# A nanobody interface with a DUF6794 protein

The target is a DUF6794 domain-containing protein from Desulfobacterales, and the sequence shown may be a single domain of it. Its site combines helical surface with neighboring loops. The binder is a 118-residue nanobody, whose loops CDR1, CDR2 and CDR3 extend from a conserved framework.

Target sequence: MIPKSIGIELPLTIDEAVTTILNDLPLLDRTRLSAMGSDELYLIDREIGSQIAKDFRLWNGNDILLSDCLVAAQKFDEPTDPTFVIIHAVWQKLQDTHVLRLVKS

Starting nanobody: QVQLVQSGGGLVQAGGSLRLSCAASVRFVSPNIMGWYRQAPGKQRELVADIISSGITVYADSGKGRFTISRDNAKNTVYLQMNRLKPEDTAVYYCHAFVASEEREYAWGQGTQVTVSS

Computed backbone of the complex, before any changes:
Amino acid sequence: MIPKSIGIELPLTIDEAVTTILNDLPLLDRTRLSAMGSDELYLIDREIGSQIAKDFRLWNGNDILLSDCLVAAQKFDEPTDPTFVIIHAVWQKLQDTHVLRLVKS
Amino acid sequence: QVQLVQSGGGLVQAGGSLRLSCAASVRFVSPNIMGWYRQAPGKQRELVADIISSGITVYADSGKGRFTISRDNAKNTVYLQMNRLKPEDTAVYYCHAFVASEEREYAWGQGTQVTVSS
């Protein structure tokens, strides 16, 4: 079960949401997520996306975070679920801080 | 299931204006996000603008300052006002909507051709 929100502060930016997930998500296996390709992230969104949206009130008043997600979604060619945007950002953070990278064959 | 019906579009001279409309057929819940994408021949589909139900808007750079998105939540209809049109705006314009239910329903309109002649 994904932990409840950590107190009274909702993330208002993707960076804050990423920090909250990484600090407060014992059910999220960072090693597993870090090893996934970007084309597999829809599986994570399917597993925990609804809970993320609920915890961050993405559809229930947190328009600031939602707006930040819509701005970031422009980098995708298709309409992209705001929860996927957040999960992709978590994944990217792990790529940026993880020394191992996919080696071009 | 959300269905989107587009209207507007057509042929216009450079410098002209067009207004696109897109009505959502929903039963109980207004779409959380409505907006517009476009696709020119040989190019990938790209965002034009999004608007959330609260009225907050996001614009892509290509139409910023010339295009205005708005919505009428009572009618579940989104509008795109396009002013000072350029030949580079020639594309098929697609309305889209997102309803945030457990099923996370996406919908696309049928597309409408906008052609801007010099």
């Amino acid at each position: 079960m994904i932990p409840k929100s950590i107190g009274i502060e909702l993330p208002l930016t993707i960076d804050e949401a990423v920090t909250t997930i990484l600090n407060d998500l014992p059910l999220l296996d960072r090693t597993r997520l870090s090893a996934m390709g970007s084309d597999e992230l829809y599986l994570i969104d399917r597993e925990i996306g609804s809970q993320i949206a609920k915890d961050f009130r993405l559809w229930n008043g947190n328009d600031i975070l939602l707006s930040d997600c819509l701005v970031a979604a422009q980098k995708f060619d298709e309409p992209t679920d705001p929860t996927f945007v957040i999960i992709h950002a978590v994944w990217q953070k792990l790529q940026d801080t993880h020394v191992l990278r996919l080696v071009k064959s | 299931q959300v269905q989107l019906v587009q209207s507007g579009g057509g042929l216009v001279q450079a410098g002209g204006s067009l207004r696109l409309s897109c009505a959502a057929s929903v039963r109980f819940v207004s779409p959380n996000i409505m907006g517009w994408y476009r696709q020119a021949p040989g190019k990938q589909r790209e965002l034009v603008a999004d608007i959330i139900s609260s009225g907050i808007t996001v614009y892509a750079d290509s139409g910023k300052g010339r295009f205005t998105i708005s919505r009428d939540n009572a009618k579940n209809t989104v509008y795109l006002q396009m002013n000072r049109l350029k030949p580079e705006d020639t594309a098929v314009y697609y309305c889209h909507a997102f309803v945030a239910s457990e099923e996370r329903e996406y919908a696309w309109g049928q597309g409408t051709q906008v052609t801007v002649s010099s």

All structures and outcomes here come from computation, not from measurement. Residues are numbered sequentially along each chain, without an antibody numbering scheme. Each variant adds a mutation to the reference, the best design so far, and is compared with it.

## CDR2 and the helical surface

How does V58L leave the binder: better, worse or equivalent? It is predicted to be worse. The binder's Val58, in CDR2, rests against the target's Leu70 and Val71, and leucine reaches the same partners. The contacts do not explain the loss, though valine's shorter shape may fit better. The starting design remains the reference.

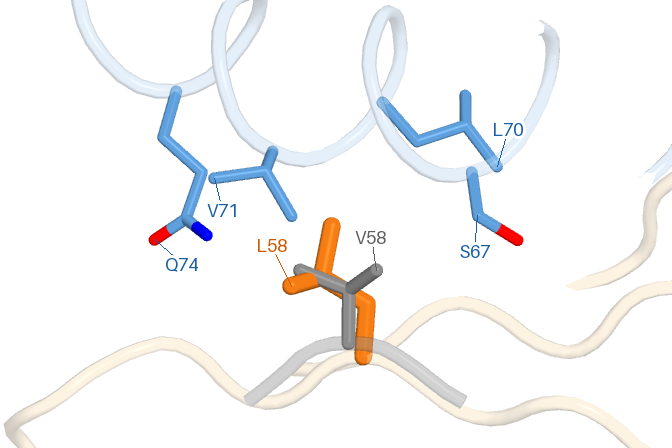
V58L, with the old side chain in gray, the new one in orange, and target residues Ser67, Leu70, Val71 and Gln74 in blue. Only one of the repeated predictions is pictured each time, with dashes for its possible hydrogen bonds; the text counts only contacts that most of the models share.

Does I56K make this a better binder? No, the prediction is a worse one. Ile56 in CDR2 only grazes the target's Asp63 and Ser67. Lysine could in principle pair with the aspartate, but it cannot be placed reliably in the model, so the cause is uncertain. Ile56 stays.

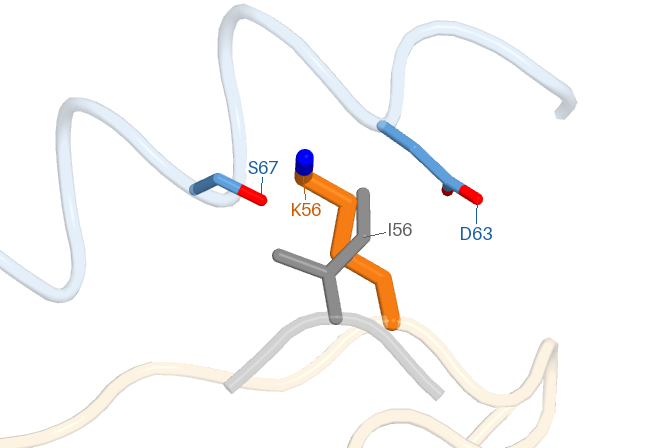
I56K beside target residues Asp63 and Ser67.

## CDR3 and the target's loops

Is the binder worse than the reference after Y106I? No, it is expected to bind about the same. Tyrosine and isoleucine at this CDR3 position both lie against the target's Pro79, and the binder's Phe98 gains contact with target Pro82. Covering the proline apparently does not require an aromatic ring. The mutation is not adopted.

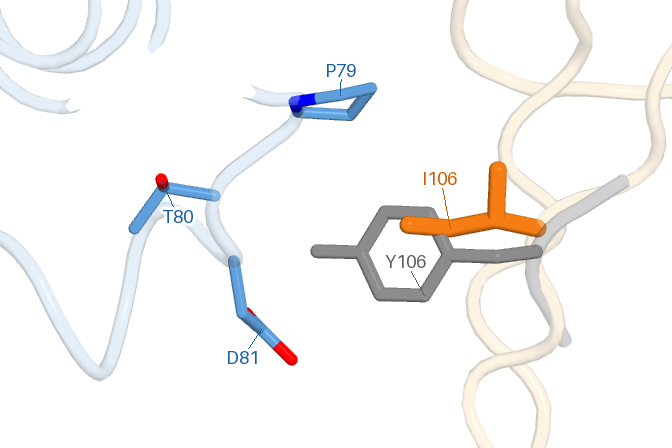
Y106I with target residues Pro79, Thr80 and Asp81.

Is the A100G variant better, worse or equivalent? It is a better binder in the prediction. Ala100 in CDR3 presses against the target's Trp59, whereas glycine hardly reaches it. Removing the methyl group may ease crowding, or glycine may allow a more suitable backbone shape. This variant becomes the reference.

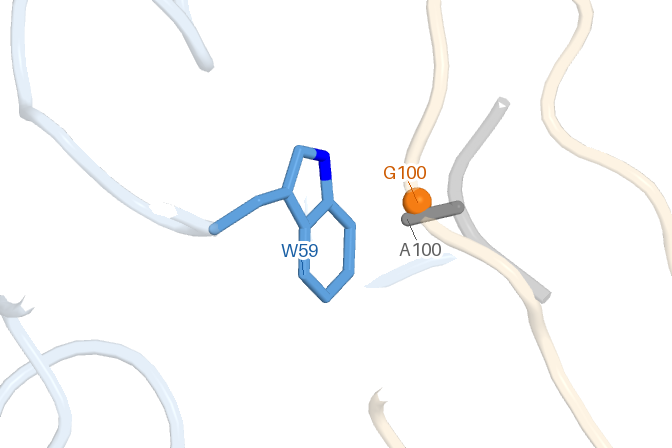
A100G next to the target's Trp59.

Does G100L improve the binder? No, it makes a far worse one in the model. Leucine restores direct packing on the target's Trp59, but the binder's Asn32 and Phe98 lose their contacts with that ring. Binder Ile52 also leaves target Ser67, while binder His96 gains target Pro79. The added side chain may disturb how its neighbors settle, and Gly100 stays.

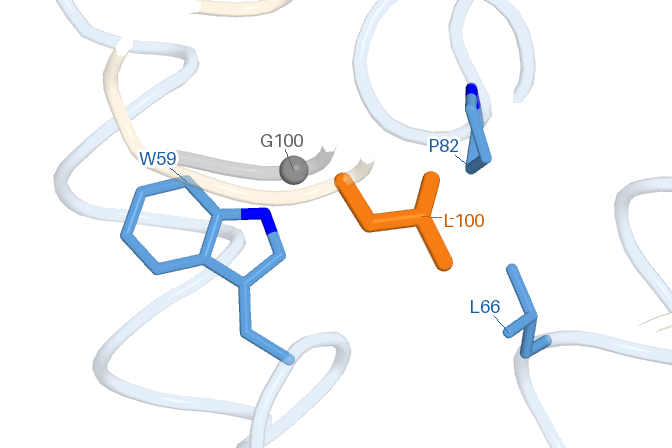
G100L among target residues Trp59, Leu66 and Pro82.

Does G100F leave the binder worse than the reference? Yes, its predicted binding is far worse. Phenylalanine lies against the target's Trp59, which glycine only brushes, and no other contacts change. Aromatic rings often pair well, but this result suggests that glycine's compactness or flexibility is worth more here. The reference is unchanged.

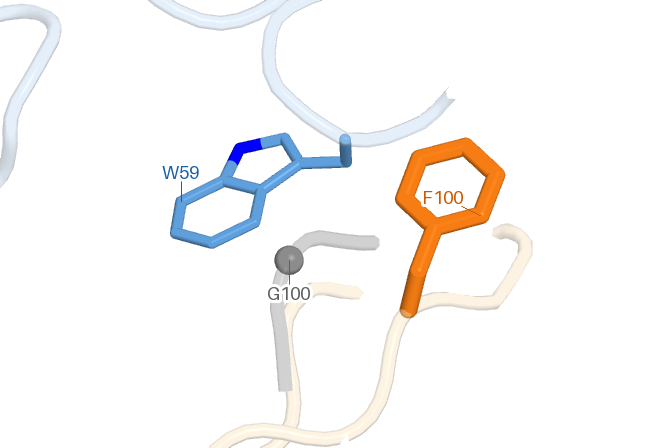
G100F beside the target's Trp59.

## Helix and loop contacts of CDR2 and CDR3

What does V58Y give: a better, worse or equivalent binder? It gives a far worse one, by prediction. Tyrosine keeps valine's contact with the target's Val71 but trades Leu70 for packing and a hydrogen bond with Gln74. Binder Arg104 also gains packing on target Thr83. Since leucine also does worse, this position seems to suit a compact side chain, and Val58 is retained.

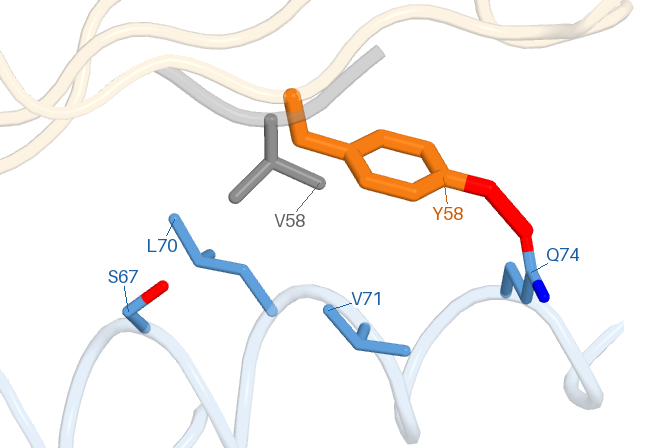
V58Y with target residues Ser67, Leu70, Val71 and Gln74.

Does F98A make a better binder? No, a worse one is predicted. Phe98 in CDR3 spans the target's Trp59 and Asp81, while alanine reaches only Trp59. The ring probably fills space between these loop residues that a methyl group cannot. Phe98 stays.

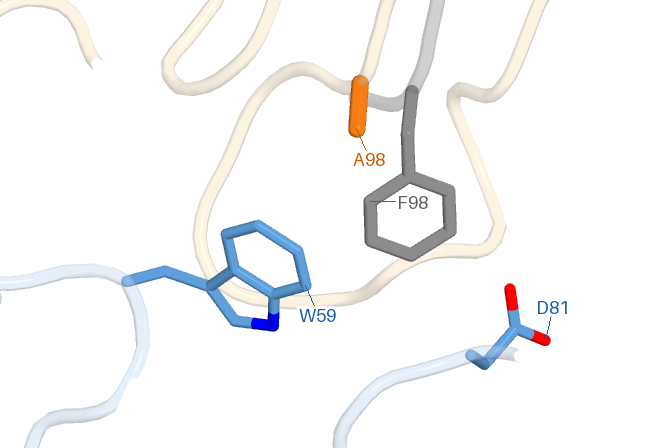
F98A with target residues Trp59 and Asp81.

Is the binder worse than the reference after S54K? Yes, it is computed to bind far worse. Ser54 in CDR2 forms a hydrogen bond with the target's Asp63. Lysine turns this into a salt bridge, but binder Ile52 loses its packing on target Ser67 and Leu70. Accommodating the long side chain may pull CDR2 away from the helix, so the charge pair could cost more than it gives. Ser54 is kept.

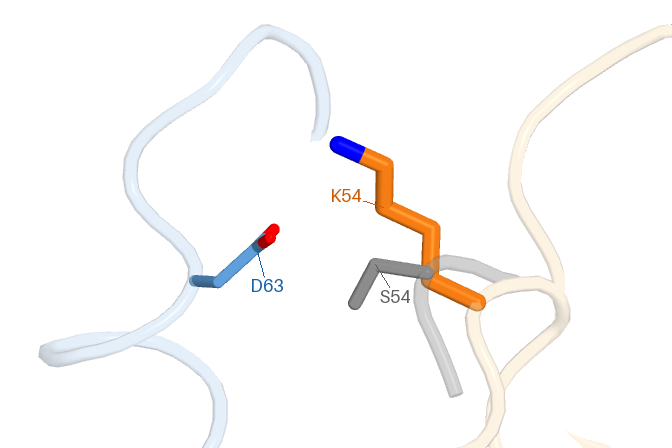
S54K beside the target's Asp63.

How does Y106F compare: better, worse or equivalent? It is predicted to be better. In the current reference, the binder's Tyr106 hydrogen-bonds to the backbone of target Thr80 and Asp81 and leans on Asp81. Phenylalanine gives up those bonds and lies along Pro79, Thr80 and Asp81. Without a hydroxyl to position, the ring may settle more closely on the loop. This variant, carrying A100G and Y106F, becomes the reference.

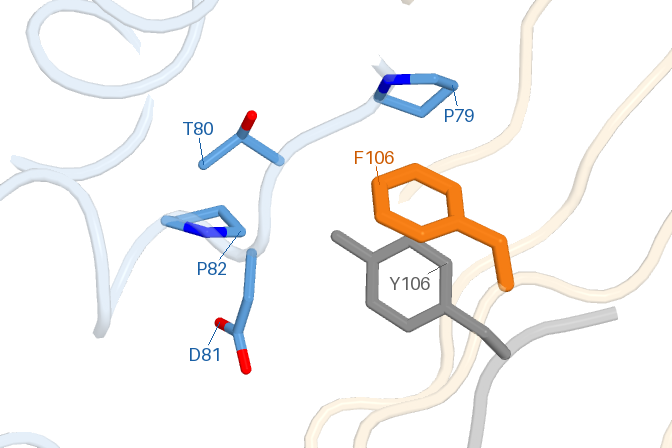
Y106F with target residues Pro79, Thr80, Asp81 and Pro82.

## CDR1 and the surroundings of target Trp59

Does F28L make this a better binder? No, the modelled binder is worse. Neither residue at this CDR1 position holds a lasting contact with the target, yet the interface shifts. Binder Pro31, Tyr37 and Gln44 gain contacts with target Trp59, Glu78 and Asp77, respectively. Meanwhile, binder Asn32 leaves Trp59, and binder Arg104 loses its hydrogen bond to target Thr83. Phe28 may support the shape of CDR1, and it stays.

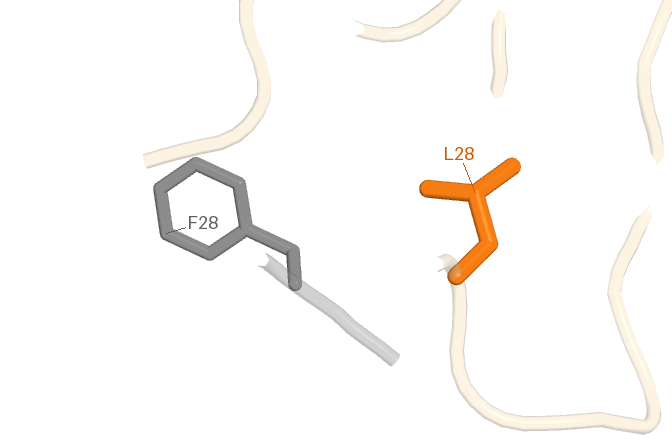
F28L, with the old binder laid onto the new pose and no target residue close enough to be drawn.

Is G100W a step down from the reference? Yes, predicted binding is worse. Unlike glycine, tryptophan packs against the target's Ala53 and Trp59. Binder Pro31 replaces Asn32 against Trp59, and binder Tyr37 and His96 pick up target Glu78 and Pro79. The penalty is milder than those of leucine and phenylalanine against the earlier reference, so size alone seems an incomplete explanation. Gly100 remains.

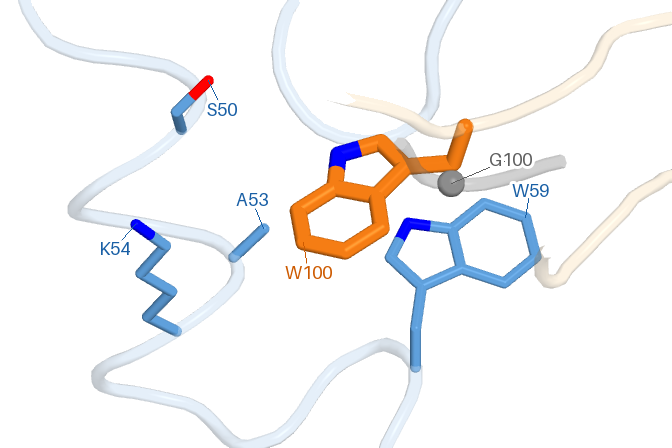
G100W among target residues Ser50, Ala53, Lys54 and Trp59.

Is the binder better, worse or equivalent with I33L? It is expected to be worse. Both isomers bridge from CDR1 to the target's Trp59 and Leu70, but with leucine the binder's Ile52 loses Leu70 and meets target Asp63. Moving the side chain's branch point may unsettle this hydrophobic cluster. Ile33 is retained.

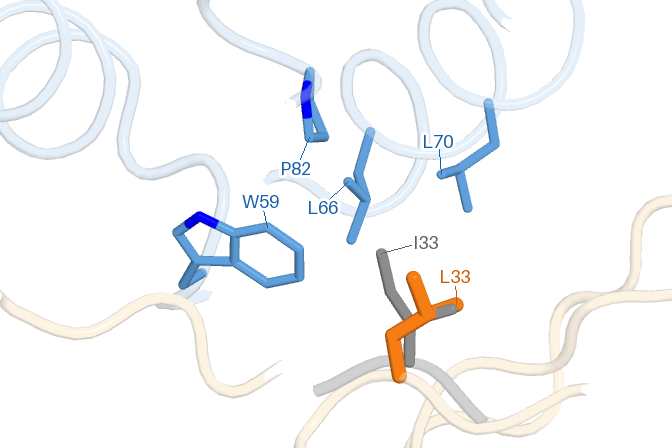
I33L with target residues Trp59, Leu66, Leu70 and Pro82.

## Charged positions and the CDR3 surface

Does R104T improve the binder? No, the prediction is about the same. Arg104 in CDR3 forms salt bridges with the target's Asp45 and Asp81, hydrogen-bonds to Thr83 and the Asp45 backbone, and touches Gly49. Threonine only packs against and hydrogen-bonds to Asp81. Binder Tyr37, Asp50 and His96 gain packing on target Glu78, Leu70 and Pro79, which may compensate, although binder Phe106 loses target Thr80. The reference keeps Arg104.

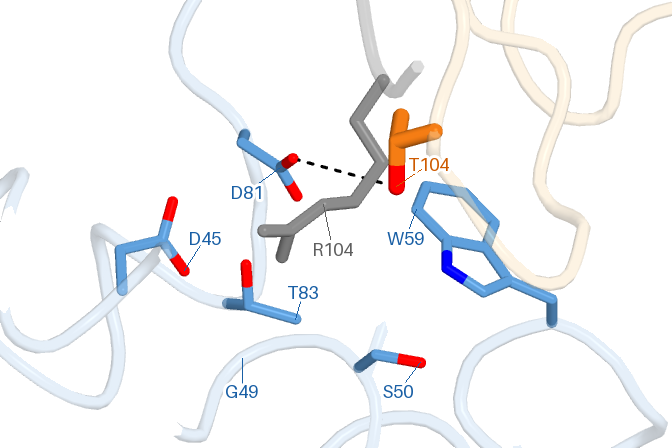
R104T with target residues including Asp45, Gly49, Asp81 and Thr83.

Is the binder worse than the reference after D50K? Yes, it is modelled to bind far worse. Asp50 in CDR2 only skims the target's Leu70, and lysine makes similarly faint contact with Leu70 and Ala73. Binder Ile52 shifts from target Leu70 to Asp63, and binder Phe106 loses target Pro79 and Thr80. The aspartate may help organize the binding face, and it stays.

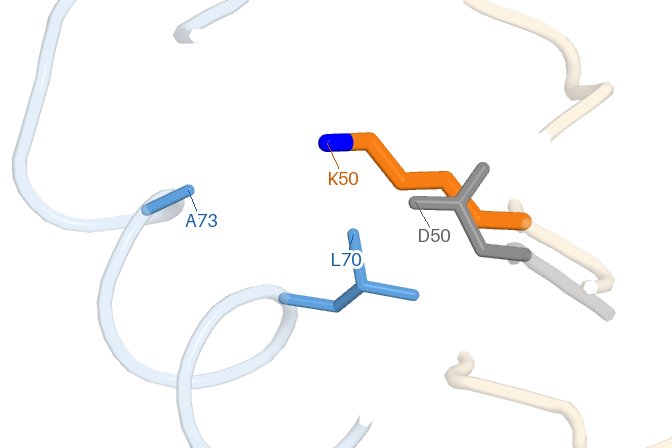
D50K near target residues Leu70 and Ala73.

Where does G100D fall: better, worse or equivalent? It is predicted to be worse. Aspartate sits against the target's Trp59, where glycine makes little contact, and nothing changes elsewhere. Shielding a charge from water may be costly, but uncharged side chains also trail glycine, which points to a need for space or backbone freedom. Gly100 is kept.

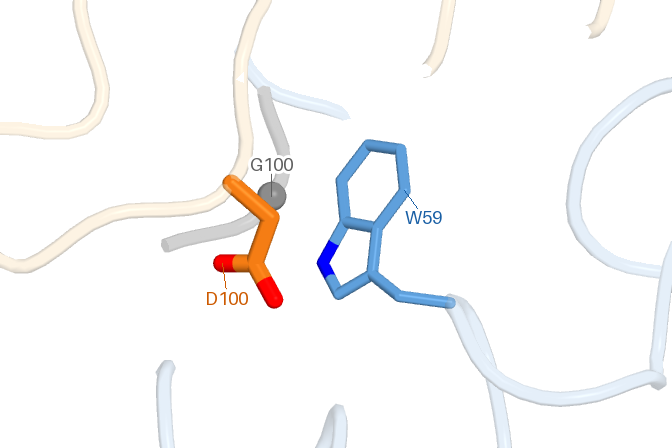
G100D next to the target's Trp59.

Does F106M make a better binder? No, it is computed to be about equivalent. Methionine keeps the contact with the target's Pro79 but not those with Thr80 and Asp81, and binder Arg104 loses its hydrogen bond to target Thr83. Nonpolar contact with the proline may be the main role of this position. Phe106 stays.

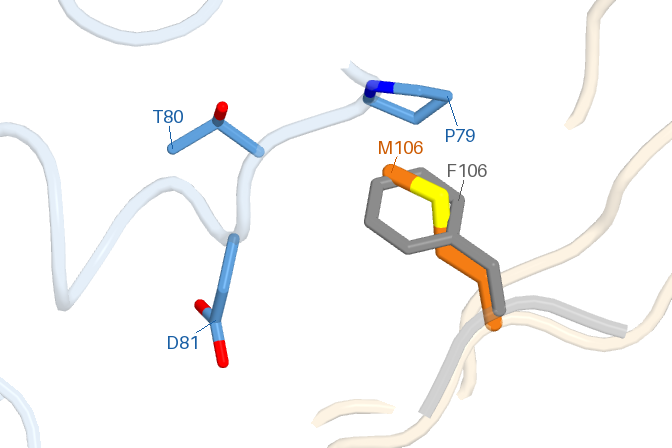
F106M with target residues Pro79, Thr80 and Asp81.

Does D50G leave the binder worse than the reference? Yes, its expected binding is far worse. Glycine loses aspartate's faint contact with the target's Leu70, and binder Ile52 gains target Asp63. These small changes do not explain so large a drop. Since both lysine and glycine fare badly, the binder's Asp50 plausibly has a structural role, and it is retained.

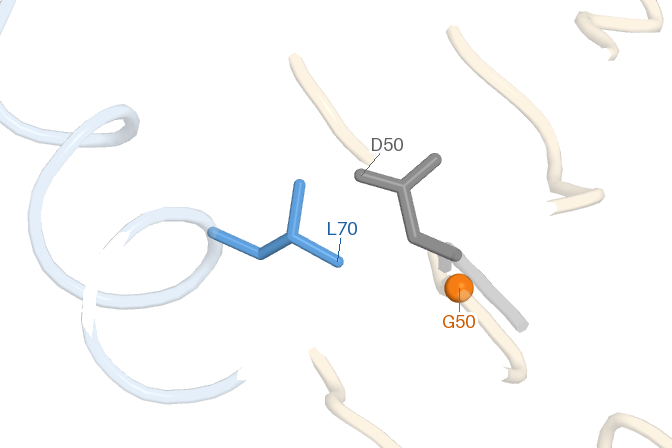
D50G near the target's Leu70.

## The whole interface

The best design carries A100G and Y106F. It is predicted to bind far better than the starting nanobody, with moderate confidence in the modelled interface.

Final nanobody: QVQLVQSGGGLVQAGGSLRLSCAASVRFVSPNIMGWYRQAPGKQRELVADIISSGITVYADSGKGRFTISRDNAKNTVYLQMNRLKPEDTAVYYCHAFVGSEEREFAWGQGTQVTVSS

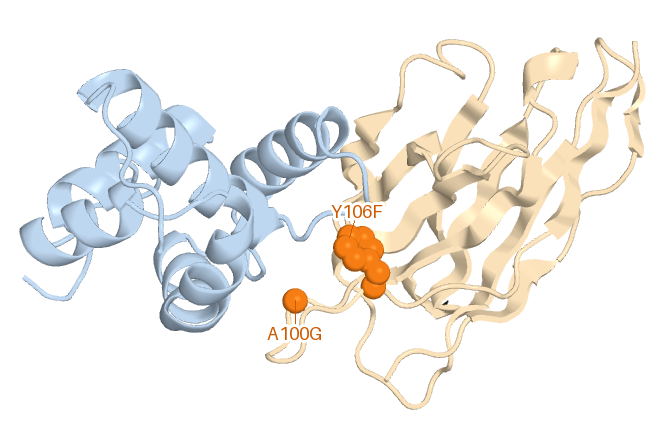
The final complex, with the target in pale blue, the binder in pale orange, and the A100G and Y106F positions as orange spheres.

The predictions favor a binder that covers the target's Trp59, its helical patch around Leu70 and its loop around Pro79. The binder's Asn32, Ile33 and Phe98 meet Trp59, with isoleucine preferred to leucine at 33 and a ring to a methyl group at 98. Beside them, position 100 does best as glycine. On the helix, binder Ile52 and compact Val58 supply hydrophobic packing, while small, polar Ser54 and nonpolar Ile56 meet target Asp63.

Target Pro79 is covered by framework Tyr37 and Trp108 and by binder position 106, where nonpolar phenylalanine or methionine is favored. The binder's Arg104 makes salt bridges, yet threonine serves about as well. Its Phe28 and Asp50 are worth keeping despite little or no direct contact. The predictions argue against adding a side chain at binder position 100, enlarging Val58, or placing lysine at 50, 54 or 56, even where the change offers a new hydrogen bond or salt bridge.